# Shaping a nanobody against a YlzJ-like protein

The target is a YlzJ-like protein from Bacillota, or possibly one domain of it.

Target sequence: MPEVQYYAITKYNTTRNNPFSVVRLKEGVFEEYENGAWVQTAQYDPILIGEFVDYESINQAEALEIIKKRKNRNVQ

Starting nanobody: QVQLVESGGGLVQAGDSLRLACAASGITSSNYRIGWFRQAPGKEREYIARIDWSDGKAYYADSVKGRYTISRDNAKNTAYLQMNSLKPEDTANYYCAAAIIRGGGGGRNDPVYWGQGTQVTVSS

Predicted structure:
């Protein structure tokens, strides 16, 4: 059963709830959320081999909430 | 004990092909990944490609896409990296790694094992 996995990237001392970026793994491919769109990237593939550890696993609701908060921030 | 041994490196000319092998021993399930990395002198280790052992699907970094191919021999627990159209900038020490999946994919507690590396040198 294919399952989309979400990650909060915590590099540069960012946190789970205010991460550097949000990424997802879908059908073996990582995508990073950038400017309203999911953009394919290979840069986070090392998560799967233990060579990148600055992340927290999150669920879809948490990912969407982070994305929503970032859009609302720009209204101020 | 899990052990990984790379082989197949050497000195070749630009435009040549090489096939590297990563022989894994001590792994008791198919729920693992083999990744290939390389490190050129003075540079950070670079991710190249991986193969997910459970379904045999391969994935490639943009820097090598179209020139490198992963294959496997299930009976020997061996992954192969076919490198075509080699360039001097492909000169590096090539490493394989095995990540044993214990749950939840990409898990922080998944054990990872490394080979010792095999040198590839591409002269112009």
């Amino acid at each position: 059963m294919p399952e989309v996995q979400y990650y909060a990237i915590t590099k540069y001392n960012t946190t789970r709830n205010n991460p550097f970026s949000v990424v997802r793994l879908k059908e073996g491919v990582f995508e990073e959320y950038e400017n309203g769109a999911w953009v394919q990237t290979a840069q986070y593939d090392p998560i799967l081999i233990g060579e990148f550890v600055d992340y927290e696993s999150i669920n879809q609701a948490e990912a969407l909430e982070i994305i929503k908060k970032r859009k609302n921030r720009n209204v101020q | 004990q899990v052990q990984l041994v790379e082989s197949g490196g050497g000195l070749v000319q630009a435009g040549d092909s090489l096939r590297l092998a990563c022989a894994a021993s001590g792994i008791t399930s198919s729920n693992y990944r083999i990744g290939w990395f390389r490190q050129a002198p003075g540079k950070e280790r670079e991710y190249i490609a991986r193969i997910d052992w459970s379904d045999g699907k391969a994935y490639y970094a943009d820097s090598v896409k179209g020139r490198y191919t992963i294959s496997r021999d299930n009976a020997k627990n061996t992954a192969y990296l076919q490198m075509n159209s080699l360039k001097p900038e492909d000169t590096a020490n090539y490493y394989c790694a095995a990540a044993i999946i214990r749950g939840g994919g990409g898990g922080r507690n998944d054990p990872v094992y490394w080979g010792q590396g095999t040198q590839v040198t591409v002269s112009s």

The site centres on a helical stretch of the target, where nonpolar P46, L48 and I49 lie between acidic D45 and E51. The nanobody's R50 and R45 form salt bridges with D45 and E51 respectively, while its R33, F37, Y47 and A99 cover the nonpolar residues.

All structures and outcomes here are computed, not measured. Each candidate is made from and compared with the current lead, initially the starting nanobody. Replacements are always in the binder.

## The CDRs around the target helix

Q: What do G106->N and V112->L, both in CDR3, achieve?

A: Predicted affinity is about the same, so neither is kept. Position 106 trades a backbone hydrogen bond to target Y55 for a hydrogen bond to S57 and contact with Y7. L112 rests against target I49, which valine only grazes.

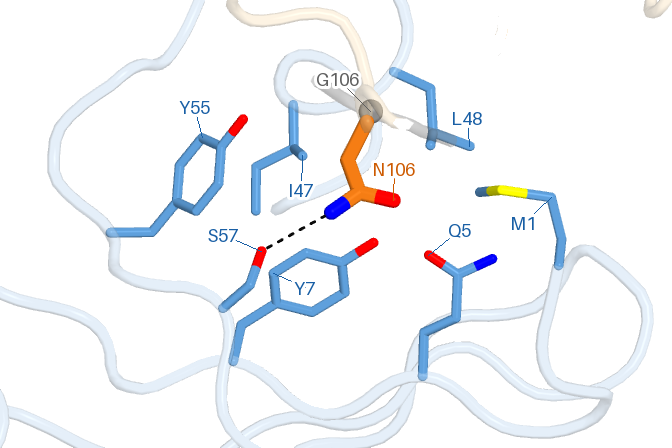
G106->N near target Y7, Y55 and S57, with the old residue gray, the new one orange and the target blue. Each close-up shows one of several predicted models, with close polar atoms joined by dashes; the text goes by what most predictions agree on, which may be fewer bonds.

Q: How does R50->N in CDR2 fare with R108->K in CDR3?

A: This candidate ranks worse. In the current lead, R50 pairs with target D45 and hydrogen-bonds to the G28 backbone, while R108 bonds to the backbone of target V53 and Y55. No reliable pose emerges, but asparagine's lack of charge or lysine's more limited hydrogen bonding could be responsible.

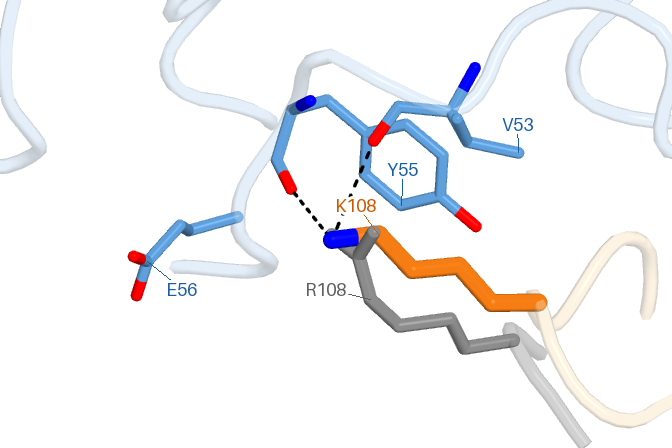
R108->K beside target V53, Y55 and E56.

Q: What follows from R33->G in CDR1 and Y59->W in CDR2?

A: Computed binding goes down sharply. R33 lies against target L48 and I49 and bonds to the L48 backbone, and Y59 touches target G28. The new arrangement is uncertain, though glycine may leave a gap and tryptophan may crowd its neighbours.

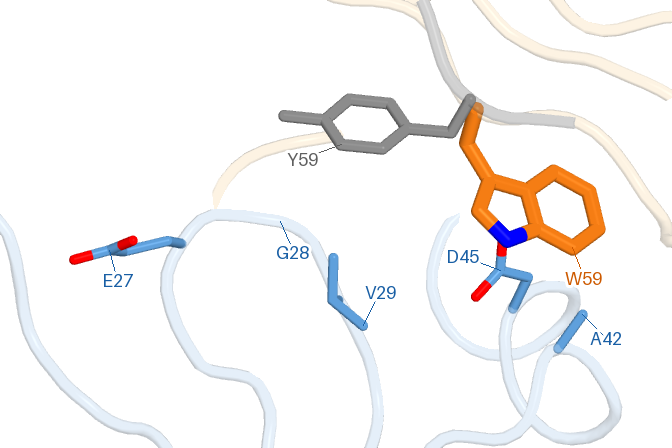
Y59->W laid onto the current lead's pose, near target E27, G28 and V29.

Q: And R33->W, paired with A99->N in CDR3?

A: A weaker binder is expected. Both original residues touch target I49, and the candidate cannot be placed confidently. A bulky ring and a polar amide may suit this nonpolar patch poorly.

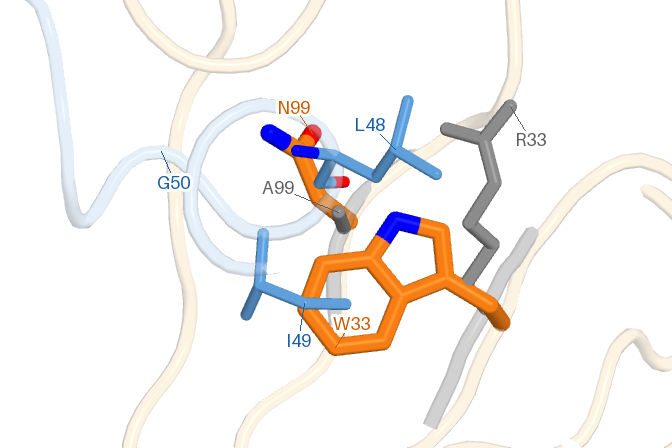
R33->W and A99->N overlaid on the current lead's pose, by target L48, I49 and G50.

Q: Where does R33->S with Y59->F rank?

A: It ranks worse, with no dependable pose. Serine is probably too short to cover target L48 as arginine does, while phenylalanine removes a hydroxyl from the ring beside target G28. Either could matter.

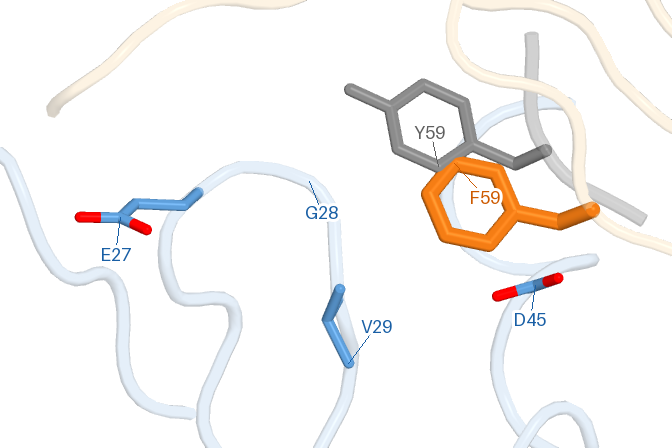
Y59->F near target G28, V29 and D45.

## The strands and the helix face

Q: What happens with I34->L in CDR1 and G105->I in CDR3?

A: Predicted affinity is higher, and this becomes the current lead. G105 only brushes target Y7, whereas I105 nestles against Q5 and L25 on the target's strands. Position 34 makes no steady contact either way. The added nonpolar surface plausibly outweighs losses such as G106's bond to target Y55, although L34 may contribute indirectly.

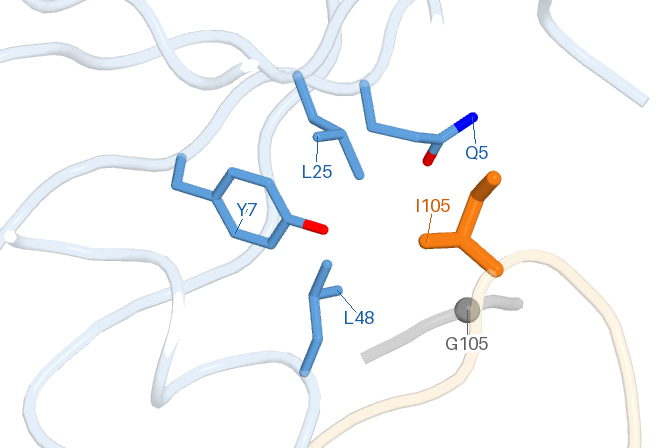
G105->I among target Q5, Y7, L25 and L48.

Q: How do Y59->L and R108->Q compare?

A: The candidate ranks far worse. Y59 now covers target G28 and V29, and R108 still holds target V53 and Y55. The new contacts are unresolved, but leucine lacks the flat ring, and glutamine lacks arginine's reach and charge.

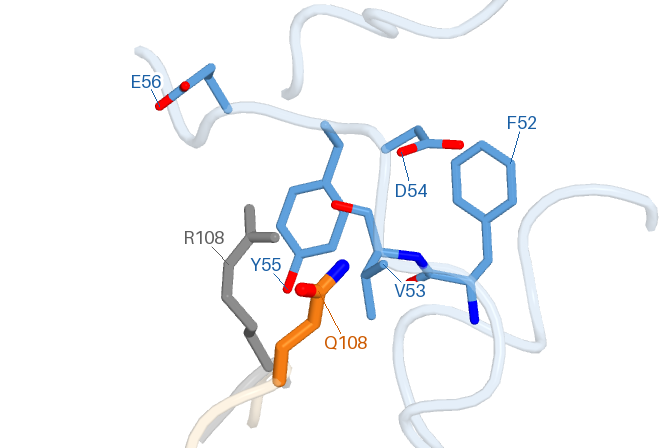
R108->Q superimposed on the current lead's pose, near target V53, D54 and Y55.

Q: What about I105->L with R108->Y?

A: Predicted affinity is much lower, and the pose is unclear. Leucine keeps a nonpolar group where isoleucine meets target Q5 and L25. Tyrosine is the likelier cause, since it is unlikely to reproduce arginine's bonds to the target backbone, but neither replacement is tested alone.

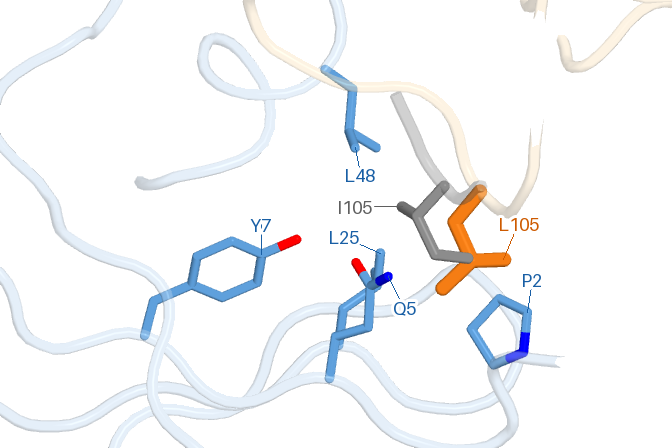
I105->L near target P2, Q5, Y7 and L25.

Q: What is the effect of R33->Y and Y59->W?

A: This is expected to be a much weaker binder. The original residues meet target L48, G28 and V29, and no convincing pose is found for their successors. Rigid, bulky rings may fit these spots badly.

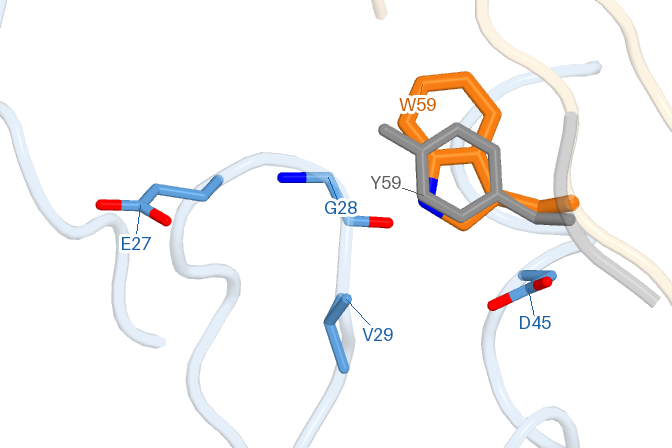
Y59->W beside target E27, G28, V29 and D45.

Q: How does the design respond to A99->L and G106->I?

A: Computed binding goes up, and both replacements join the current lead. L99 keeps alanine's contact with target I49. G106 has no steady partner by this stage, but I106 reaches target Y7, I47, L48 and Y55. Filling this largely nonpolar space may explain the gain, with L99's share unknown.

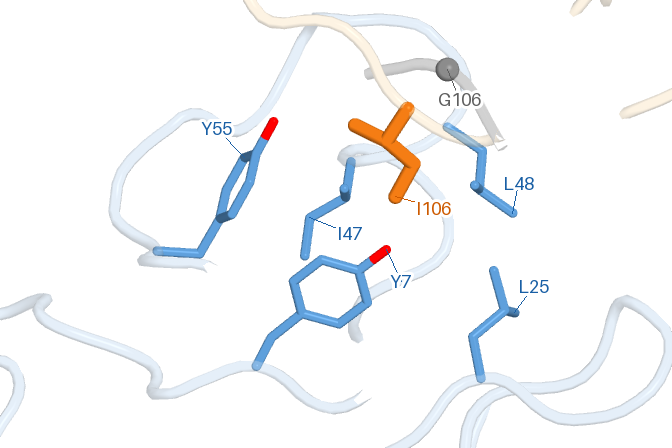
G106->I among target Y7, I47, L48 and Y55.

## CDR1 and the edges of CDR3

Q: What comes of R33->M with N109->D in CDR3?

A: The pair ranks far worse. Methionine cannot supply arginine's hydrogen bond to the target L48 backbone. N109 has no steady contact, but aspartate adds negative charge to a binder facing an acidic site. Without a trustworthy pose, both explanations are tentative.

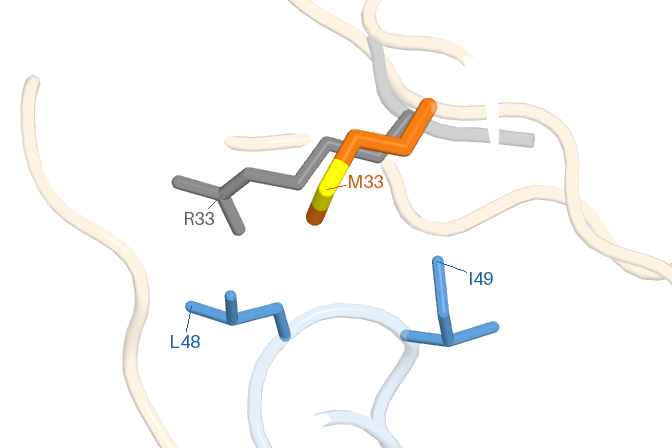
R33->M laid onto the current lead's pose, beside target L48 and I49.

Q: Suppose R33->M comes with S29->T in CDR1?

A: Computed binding goes down steeply. M33 touches target L48 without the hydrogen bond, and position 29 stays off the interface. The pose shifts, costing framework residues F37 and R45 their packing against target E51, which may account for the drop.

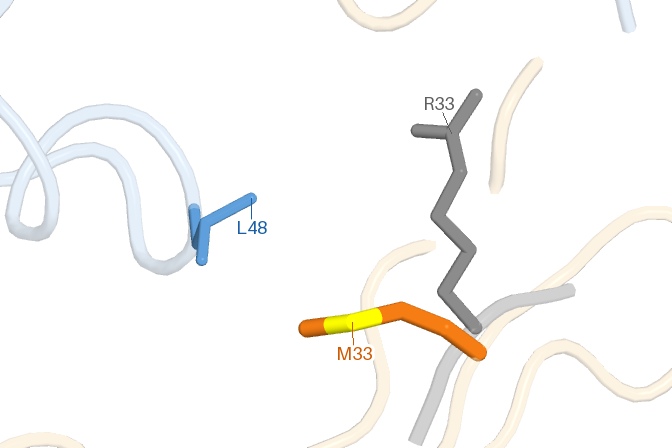
R33->M at target L48, with the old binder laid onto the new pose.

Q: How do R102->L and G107->T, both in CDR3, fare?

A: Predicted affinity is far lower. Neither original residue has a steady target contact, nor does L102. T107 gains a backbone bond to target Y55, but R33 loses its bond to target L48 and F37 leaves target P46. The loop may depend on glycine's flexibility.

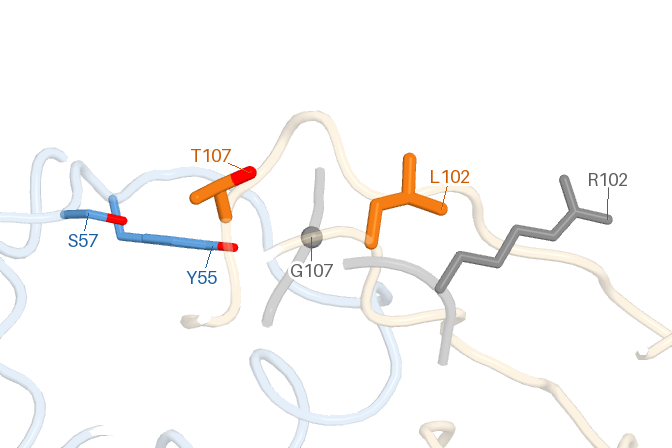
G107->T and R102->L, with target Y55 and S57.

Q: What if R33->M is combined with G107->T?

A: A much weaker binder is expected. The nanobody shifts, so that position 33 meets target M1 instead of L48, and F37 loses target P46 and E51. T107 offers little in return, merely skimming target Y55 and S57.

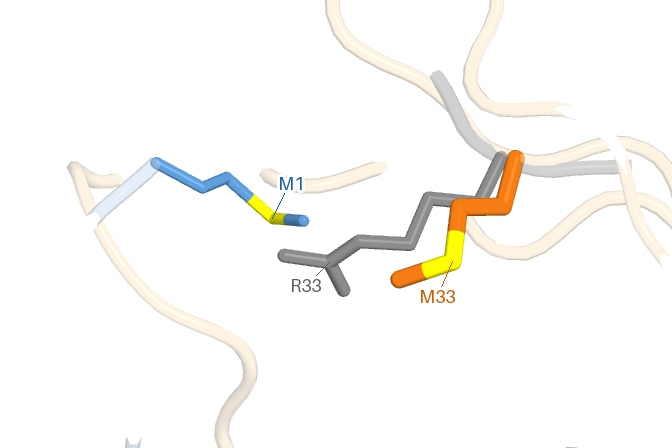
R33->M near target M1, with the old binder overlaid on the new pose.

Q: And S29->T with G107->T?

A: This ranks far worse. T29 makes no steady contact, while the T107 backbone bonds to target Y55. Hydrogen bonds from R33 to target L48 and from Y47 to target D45 disappear, suggesting a poorer fit on the helix.

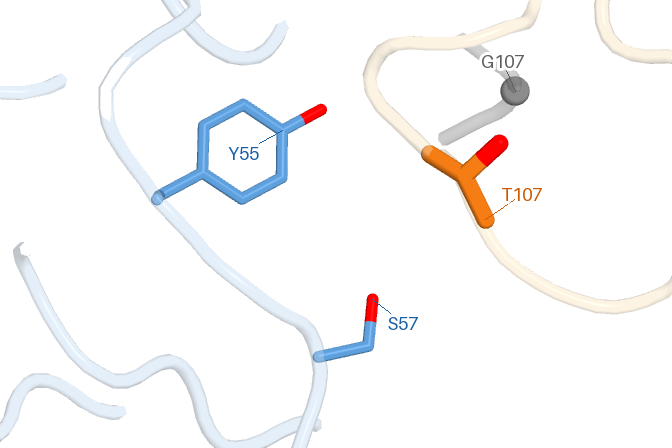
G107->T beside target Y55 and S57.

Q: What does S29->T do alongside R102->L?

A: Computed binding goes down greatly, and the candidate has no well-defined pose. Neither position steadily touches the target in the current lead, so the contacts do not explain this result.

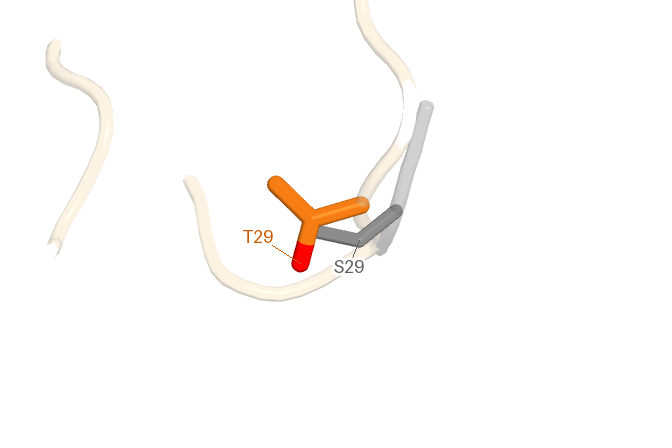
S29->T laid onto the current lead's pose, with no target residue close enough to draw.

Q: How does Y32->F in CDR1 fare with R33->M?

A: It ranks better and becomes the current lead. Position 32 has no steady contact before or after, and M33 lies against target L48 without arginine's hydrogen bond. Packing on the target helix grows, with Y47 meeting I49, R50 meeting D45 and L99 meeting L48, although I106 gives up packing against target Y7, I47 and Y55. Since M33 ranks far worse with its other partners, F32 may help CDR1 accommodate it, or those partners may be harmful themselves.

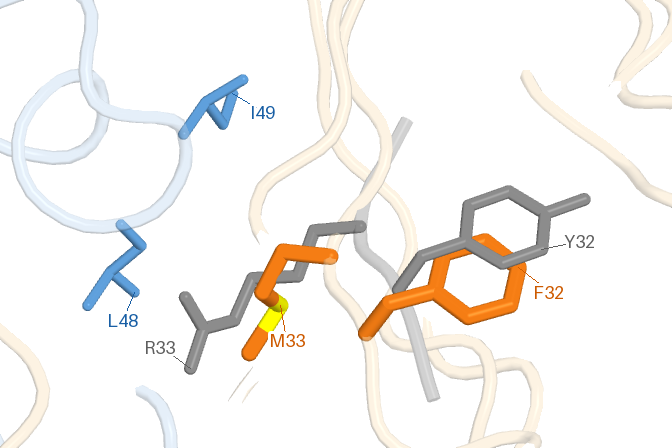
R33->M and Y32->F, with target L48 and I49.

## The whole interface

The best design carries Y32->F, R33->M, I34->L, A99->L, G105->I and G106->I. It ranks far better than the start, and its predicted interface is moderately confident.

Final sequence: QVQLVESGGGLVQAGDSLRLACAASGITSSNFMLGWFRQAPGKEREYIARIDWSDGKAYYADSVKGRYTISRDNAKNTAYLQMNSLKPEDTANYYCAALIIRGGIIGRNDPVYWGQGTQVTVSS

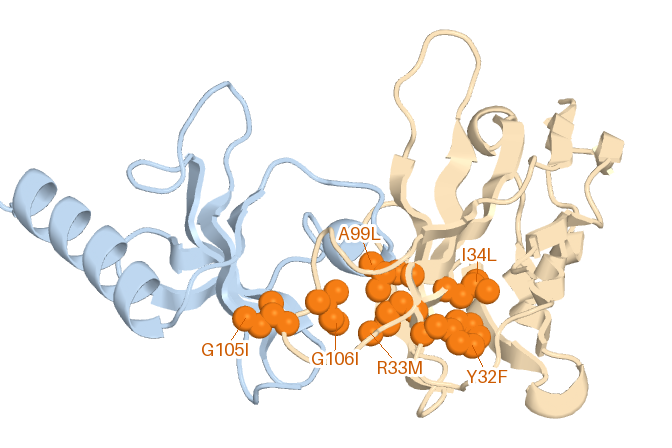
The final complex, with the target pale blue, the binder pale orange and side chains that differ from the start as orange spheres.

The predictions favor nonpolar cover over target P46, L48 and I49, supplied by the binder's M33, F37, Y47 and L99. Binder R50 and R45 flank this patch and pair with target D45 and E51, although R45, F37 and Y47 are never varied. In CDR3, the favored designs have isoleucines at 105 and 106 against the target's N-terminal segment, and arginine at 108 bonding to the backbone of target V53 and Y55. They also keep tyrosine at 59 over target G28 and V29.

Because replacements come in pairs, the cautions are inferences. The predictions disfavor replacing binder R50, Y59 or R108, and placing tiny or aromatic residues at 33, where even methionine depends on context. They also favor keeping S29, R102 and G107, which may shape the loops without steadily touching the target.